Nanobody variants against an Anaerolineae NUDIX hydrolase

This site on the NUDIX hydrolase from an Anaerolineae bacterium presents a binder with mixed chemistry. Acidic loops, whose charges need water or polar partners, lie beside a helix and strands that carry aliphatic and aromatic side chains.

Target sequence: MRQNAFPGYKKGNTPMLEPWTQLGSQDVFRNRWLHVTVDRFRLPNDQEYEYTTIRRDAAGVGVMLLDGENRLLLEREFRPPVAEVLYQIPGGLANGDEDPADCIRRELEEETGYVAGELRYLGTFFNNPASSNSQCLIYLCRDFKAGGTVHRDAAEFMTFDWHDLDWVKARVLDGTIRDRVVVCGLAYLWLAGEIR

Starting nanobody (VHH): EVQLVESGGGLVQAGGSLRLFCAASGFDFSISLMAWLRQAPGKRREWVALIVPGGSPKYAKSVKDRFTISRDNAKNTVSLQMNSLKPEDTAIYFCAKADGLGNSSYSSWGQGTQVTVSS

Backbone model:
Amino acid sequence: MRQNAFPGYKKGNTPMLEPWTQLGSQDVFRNRWLHVTVDRFRLPNDQEYEYTTIRRDAAGVGVMLLDGENRLLLEREFRPPVAEVLYQIPGGLANGDEDPADCIRRELEEETGYVAGELRYLGTFFNNPASSNSQCLIYLCRDFKAGGTVHRDAAEFMTFDWHDLDWVKARVLDGTIRDRVVVCGLAYLWLAGEIR
Amino acid sequence: EVQLVESGGGLVQAGGSLRLFCAASGFDFSISLMAWLRQAPGKRREWVALIVPGGSPKYAKSVKDRFTISRDNAKNTVSLQMNSLKPEDTAIYFCAKADGLGNSSYSSWGQGTQVTVSS
Repeated sequence: MRQNAFPGYKKGNTPMLEPWTQLGSQDVFRNRWLHVTVDRFRLPNDQEYEYTTIRRDAAGVGVMLLDGENRLLLEREFRPPVAEVLYQIPGGLANGDEDPADCIRRELEEETGYVAGELRYLGTFFNNPASSNSQCLIYLCRDFKAGGTVHRDAAEFMTFDWHDLDWVKARVLDGTIRDRVVVCGLAYLWLAGEIR
Repeated sequence: EVQLVESGGGLVQAGGSLRLFCAASGFDFSISLMAWLRQAPGKRREWVALIVPGGSPKYAKSVKDRFTISRDNAKNTVSLQMNSLKPEDTAIYFCAKADGLGNSSYSSWGQGTQVTVSS
């Protein structure tokens, strides 16, 4: 393995990247959906610095559901913050009431009527670490059956369709699909050798 | 062959602490989601905590703020620091790997280590 410093760096004299020391945290807004803190830190140079963070204890979860022809199940749902109908994968929020995989099984059945068997963990990513600690876990499911019970909350208006992966990839490239969870899910499938 | 070996269990008074360890081998630990599960007498096995390859943890509500899961990818180990233990934490604790079949996302776990919390 070859190690090179960036041009202009002095090896051995440049401080290593270190975590800042958190000195405190103050809630500045909280409701059912949003929790914002201002956190105080001590920087490596001993200065104090305030950082505003959007806190999320619940992890997002999503499932790449692939059928026998390697078609991906996508939902369409209106998202008020961007005022658009987006393509997304089935999912939910895991808040510690249950194992994240059990959360996905329940959400998938409630939204689609599919009952998942084996779930395979694909990966986890930070949604926007410059401003939030929120994460998303993505699972793969190829083992599912129809015939479960659909039950949607009052604010859940969505449709589901199966799409060829080539179609999905093309819609990502042309900007029709801009949801980060779909894009990351495809990347994980590719990296894990599940698709080309 | 996947092997997961738990240790560190024992008898402890309520309010006390224990640290559990899990040694893992036979798979690519560094990219695997690892978890602790537990099973109390007469109850189903339940999830306690998980930790993703990058080290971010998630906890069941019943143990949040009392338990800390950690991993060491260089040593292929997972740890569970259990503080402020309560009698209801009494259980066999299992280290698990995420690649489940059937109704579980976990298909591999060890023999378990007994934790008994006395009042």

However plausible they seem, all structures and binding effects here are computed predictions, not measurements. Residues are numbered sequentially along each chain, without an antibody scheme.

At the start, binder Leu33 in CDR1 and Pro53 in CDR2 rest against target Tyr121. In the framework, Trp47 covers the target loop leading into Pro100, while Lys61 and Lys64 pair with target Asp97 and Asp57. CDR3 hydrogen-bonds to target Arg105 and Asp99. Each round makes a change to the incumbent, the best binder so far.

In round 1, the p.Pro53Trp variant's predicted binding falls far below that of the starting design. Proline's small ring sits against target Tyr121, whereas tryptophan yields no reliable placement of the binder. Excess bulk or lost loop rigidity could be responsible.

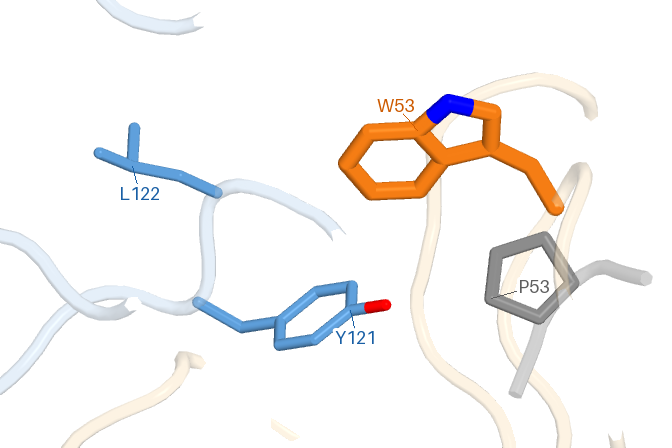
Close-up of p.Pro53Trp with target Tyr121 and Leu122, showing the old side chain in gray, the new one in orange and target residues in blue. The close-ups each come from a single predicted structure, whose polar contacts are dashed; the text follows the consensus of the predictions, so the two can differ.

In round 2, according to the structural model, p.Leu50Val decreases binding. This CDR2 leucine touches Pro100 in the target helix. The valine complex is too uncertain to interpret, but a shorter side chain may fail to span the gap.

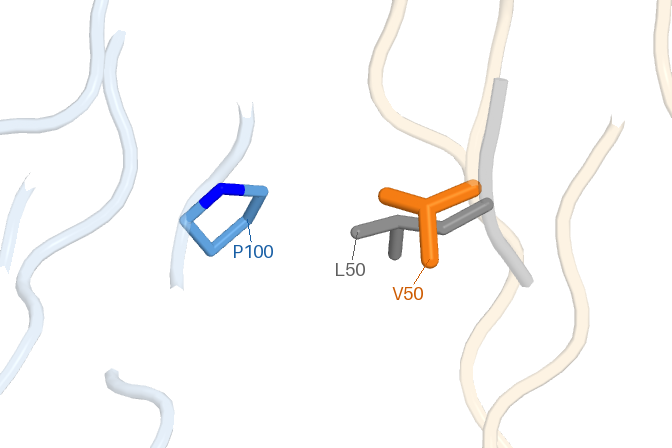
The p.Leu50Val change beside target Pro100.

Carrying p.Gly100Ala in round 3, the binder is essentially unchanged in predicted binding. The CDR3 glycine only grazes target Glu118 and Leu119, while alanine settles against both and forms a main-chain hydrogen bond with Leu119. These added contacts bring no evident benefit, and glycine stays.

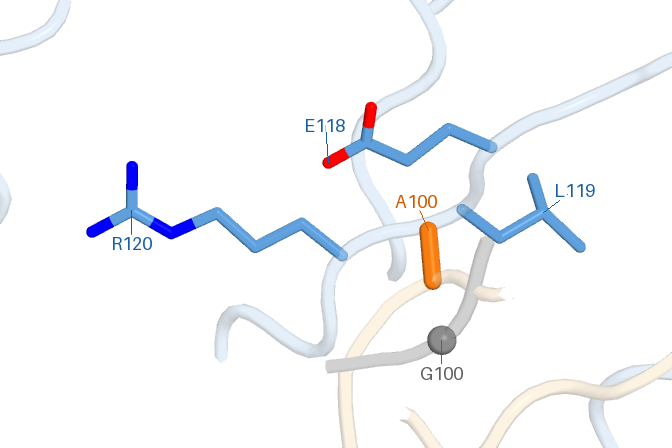
The p.Gly100Ala change with target Glu118, Leu119 and Arg120.

The p.Lys58Leu form in round 4 is predicted to grip the target more tightly and becomes the incumbent. In CDR2, leucine keeps lysine's contact with target Ala59 and also reaches Leu137. An uncharged, branched side chain probably suits these nonpolar neighbours better.

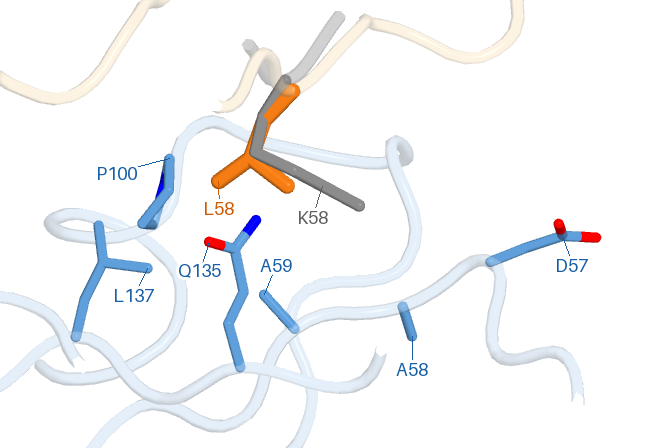
The p.Lys58Leu change among target residues including Ala59, Pro100 and Leu137.

Checked in silico in round 5, p.Pro53Asp looks like a major downgrade. Aspartate gives up proline's contact with target Tyr121 and finds no lasting partner, and binder Ser56 loses its hydrogen bond to target Gln135. A carboxylate seems a poor match for the aromatic surface, with effects that spread along CDR2.

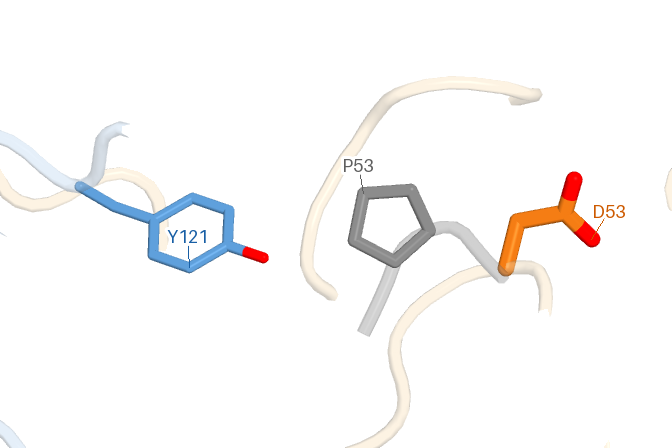
The p.Pro53Asp change beside target Tyr121.

In round 6, the p.Ser105Lys variant's computed binding parallels the incumbent's. The CDR3 serine hydrogen-bonds to target Asp102. Lysine forms salt bridges with target Asp99 and Asp102 and touches Ala101, while binder Gly102 gains a backbone hydrogen bond to target Glu118. The cost of stripping water from the charges may cancel their attraction, and the change is not kept.

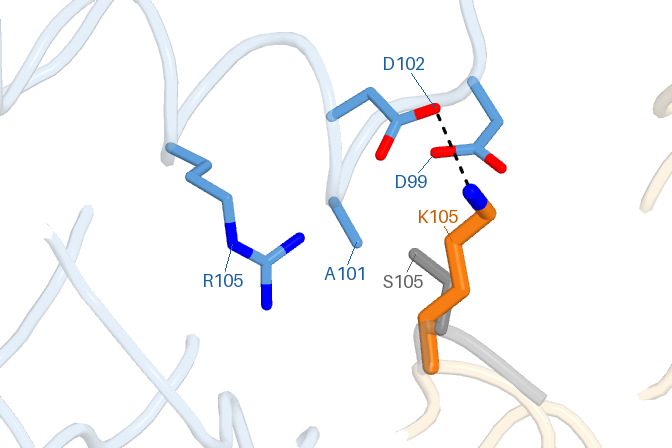
The p.Ser105Lys change with target Asp99, Ala101, Asp102 and Arg105.

The model for round 7 indicates that p.Val52Tyr sharply decreases binding. Valine in CDR2 lies against Thr124 on a target strand, and with tyrosine no dependable bound arrangement emerges. The space may be too tight for an aromatic ring.

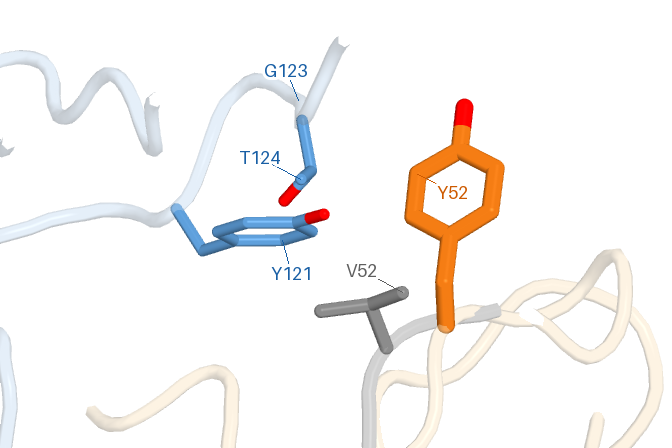
The p.Val52Tyr change with target Tyr121, Gly123 and Thr124.

With p.Tyr106His in round 8, the binder is about level with the incumbent in predicted binding. The CDR3 tyrosine hydrogen-bonds to target Asp99, whereas histidine makes no persistent contact. That bond appears dispensable in this design, although tyrosine is retained.

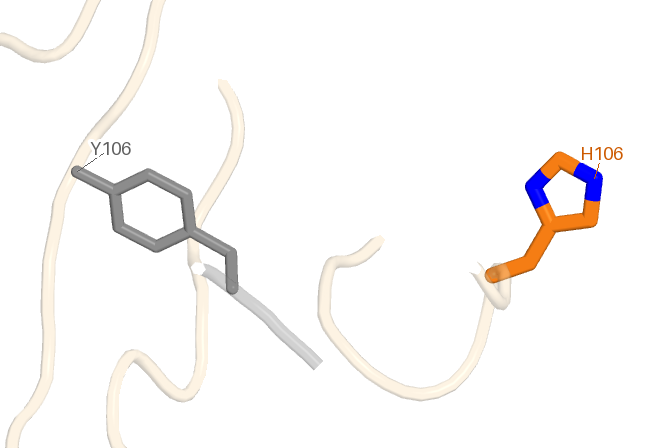
The p.Tyr106His change, with the old binder overlaid on the new pose and no target residue near enough to draw.

The p.Leu33Tyr form in round 9 is expected to grip the target less tightly. Tyrosine preserves leucine's contact with target Tyr121 and adds both packing and a hydrogen bond with Tyr139. The contacts alone do not explain the decline.

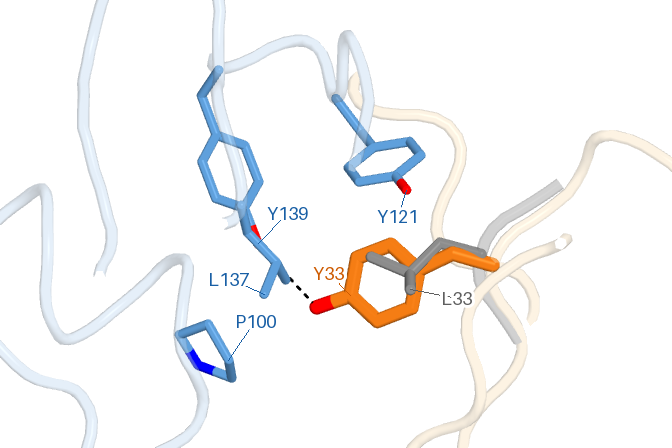
The p.Leu33Tyr change with target Pro100, Tyr121, Leu137 and Tyr139.

Assessed computationally in round 10, p.Tyr106Thr looks like a wash and is set aside. Like histidine, threonine drops the hydrogen bond to target Asp99 and holds on to nothing in its place. This incumbent apparently manages without an aromatic ring there too.

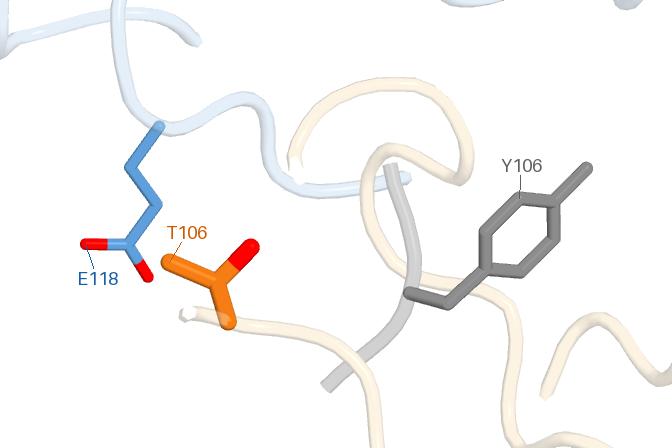
The p.Tyr106Thr change with target Glu118, the old binder overlaid on the new pose.

In round 11, the p.Gly102Val variant outperforms the incumbent in predicted binding and replaces it, with Leu58 carried along. Glycine only skims target Arg105 and the loop from Gly117 to Leu119, while valine rests against Glu118. Nearby, binder Leu101 gains contact with target Ala101 and a main-chain hydrogen bond with target Leu119, and binder Ser104 bonds to target Asp102. Valine restricts the backbone more than glycine does, so it may steady CDR3 in a shape that lets its neighbours engage.

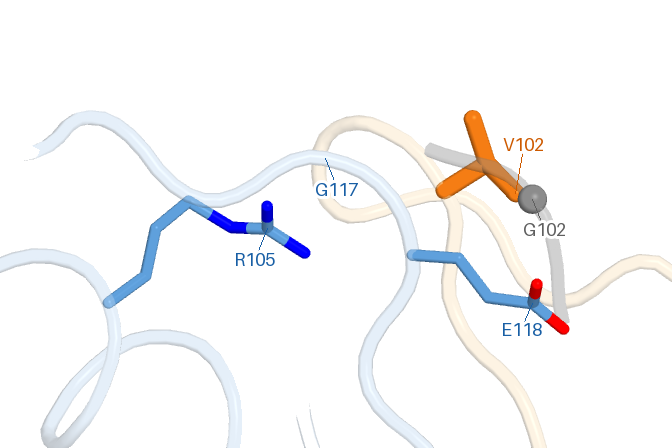
The p.Gly102Val change with target Arg105, Gly117 and Glu118.

As modelled in round 12, p.Ser104Trp greatly decreases binding. The CDR3 serine's hydrogen bond to target Asp102 gives way to glancing contact with Asp102 and Arg105. A bulky indole is probably a poor substitute for a small hydroxyl on this charged surface.

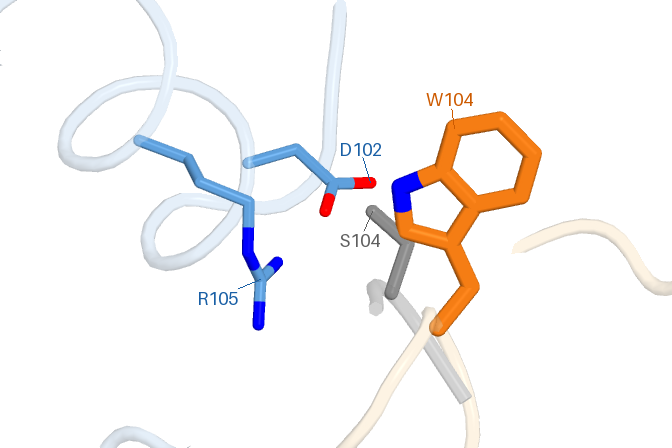
The p.Ser104Trp change with target Asp102 and Arg105.

Carrying p.Pro53Val in round 13, the binder is impaired in predicted binding. Contact with target Tyr121 lapses at this position, and binder Ser56 exchanges its hydrogen bond to target Gln135 for one involving the backbone. The penalty is milder than with tryptophan or aspartate, but it suggests that proline's shape matters beyond being small and nonpolar.

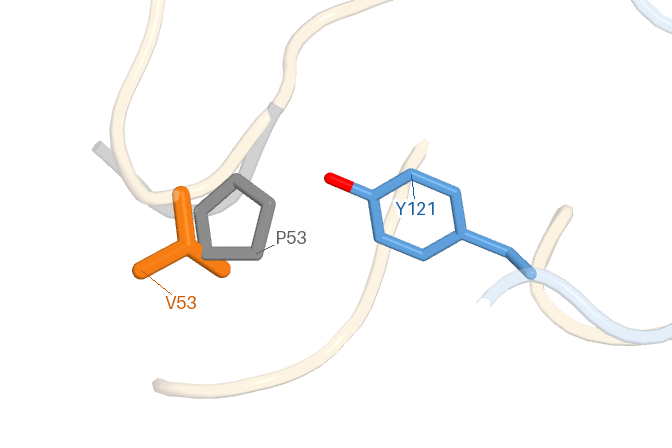
The p.Pro53Val change beside target Tyr121.

In round 14, the p.Tyr106His form, now built on the Val102 incumbent, is predicted to grip less tightly. Histidine again loses the bond to target Asp99. This time binder Leu101 also lets go of target Ala101 and Leu119, and binder Val102 shifts from target Glu118 to Asp99. The contrast with round 8 suggests that Tyr106 supports the CDR3 arrangement that comes with Val102.

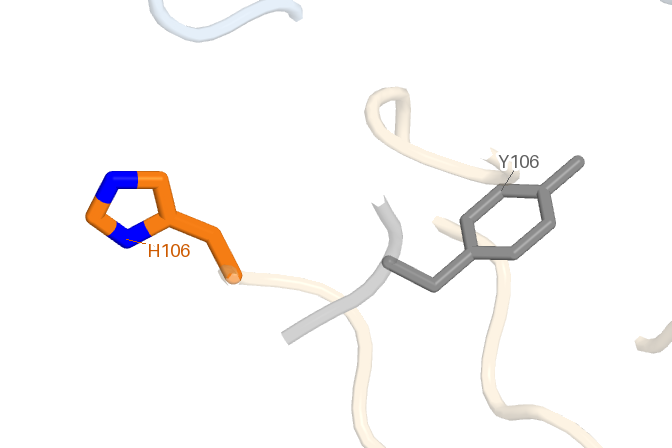
The p.Tyr106His change, with the old binder superimposed on the new pose and no target residue within drawing range.

Checked in silico in round 15, p.Leu50Trp looks like an upgrade and gives the new incumbent. Leucine meets only target Pro100, whereas tryptophan spans Pro100 and Ala101 in the helix and the strand residues Leu137 and Tyr139. Binder Ala98 gains a backbone hydrogen bond to target Tyr139, and binder Leu101 touches that tyrosine and makes a backbone bond to target Arg105. In exchange, binder Leu58, Lys61 and Val102 lose contact with target Leu137, Asn95 and Glu118, respectively. Taken with the valine result, this suggests a nonpolar hollow that rewards fuller occupation.

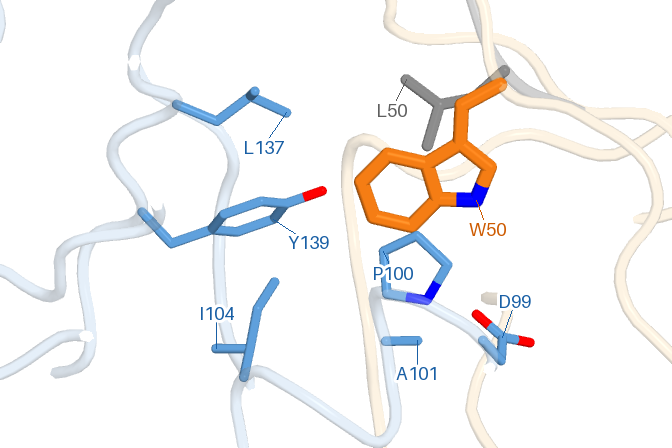
The p.Leu50Trp change among target residues including Pro100, Ala101, Leu137 and Tyr139.

The best design overall combines p.Leu50Trp, p.Lys58Leu and p.Gly102Val. Its predicted binding is far better than that of the start, and its interface is modelled with confidence.

Final sequence: EVQLVESGGGLVQAGGSLRLFCAASGFDFSISLMAWLRQAPGKRREWVAWIVPGGSPLYAKSVKDRFTISRDNAKNTVSLQMNSLKPEDTAIYFCAKADGLVNSSYSSWGQGTQVTVSS

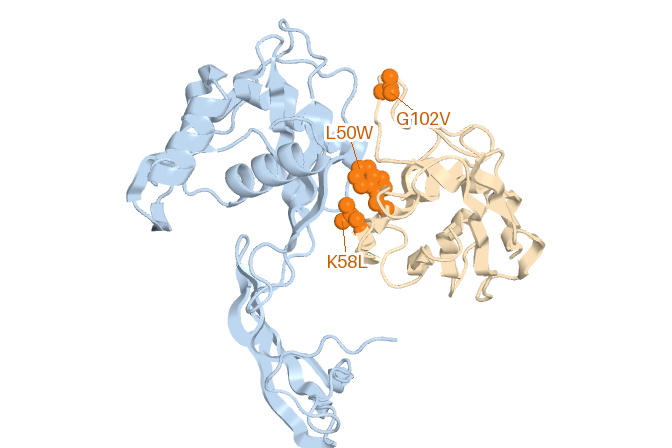
The whole final complex, with the target in pale blue, the binder in pale orange and side chains that differ from the start as orange spheres.

Against this target, the predictions favor a nonpolar centre, with a large aromatic at binder position 50 and leucine over lysine at 58, both ending up against target Pro100 along with binder Trp47. Compact side chains suit the target's strands: binder Leu33 and Pro53 on Tyr121, and binder Val52 on Thr124. Polar links from binder Ser56, Lys61 and Lys64 to target Gln135, Asp97 and Asp57 persist, although these positions, like Trp47, are never varied.

In the binder's CDR3, the predictions favor valine over glycine at 102, tyrosine at 106 once that valine is present, and a small polar residue at 104. Extra contacts from alanine at 100 or lysine at 105 offer no clear gain. The changes they weigh against are shrinking position 50, replacing Pro53, and placing large aromatics at 33, 52 or 104.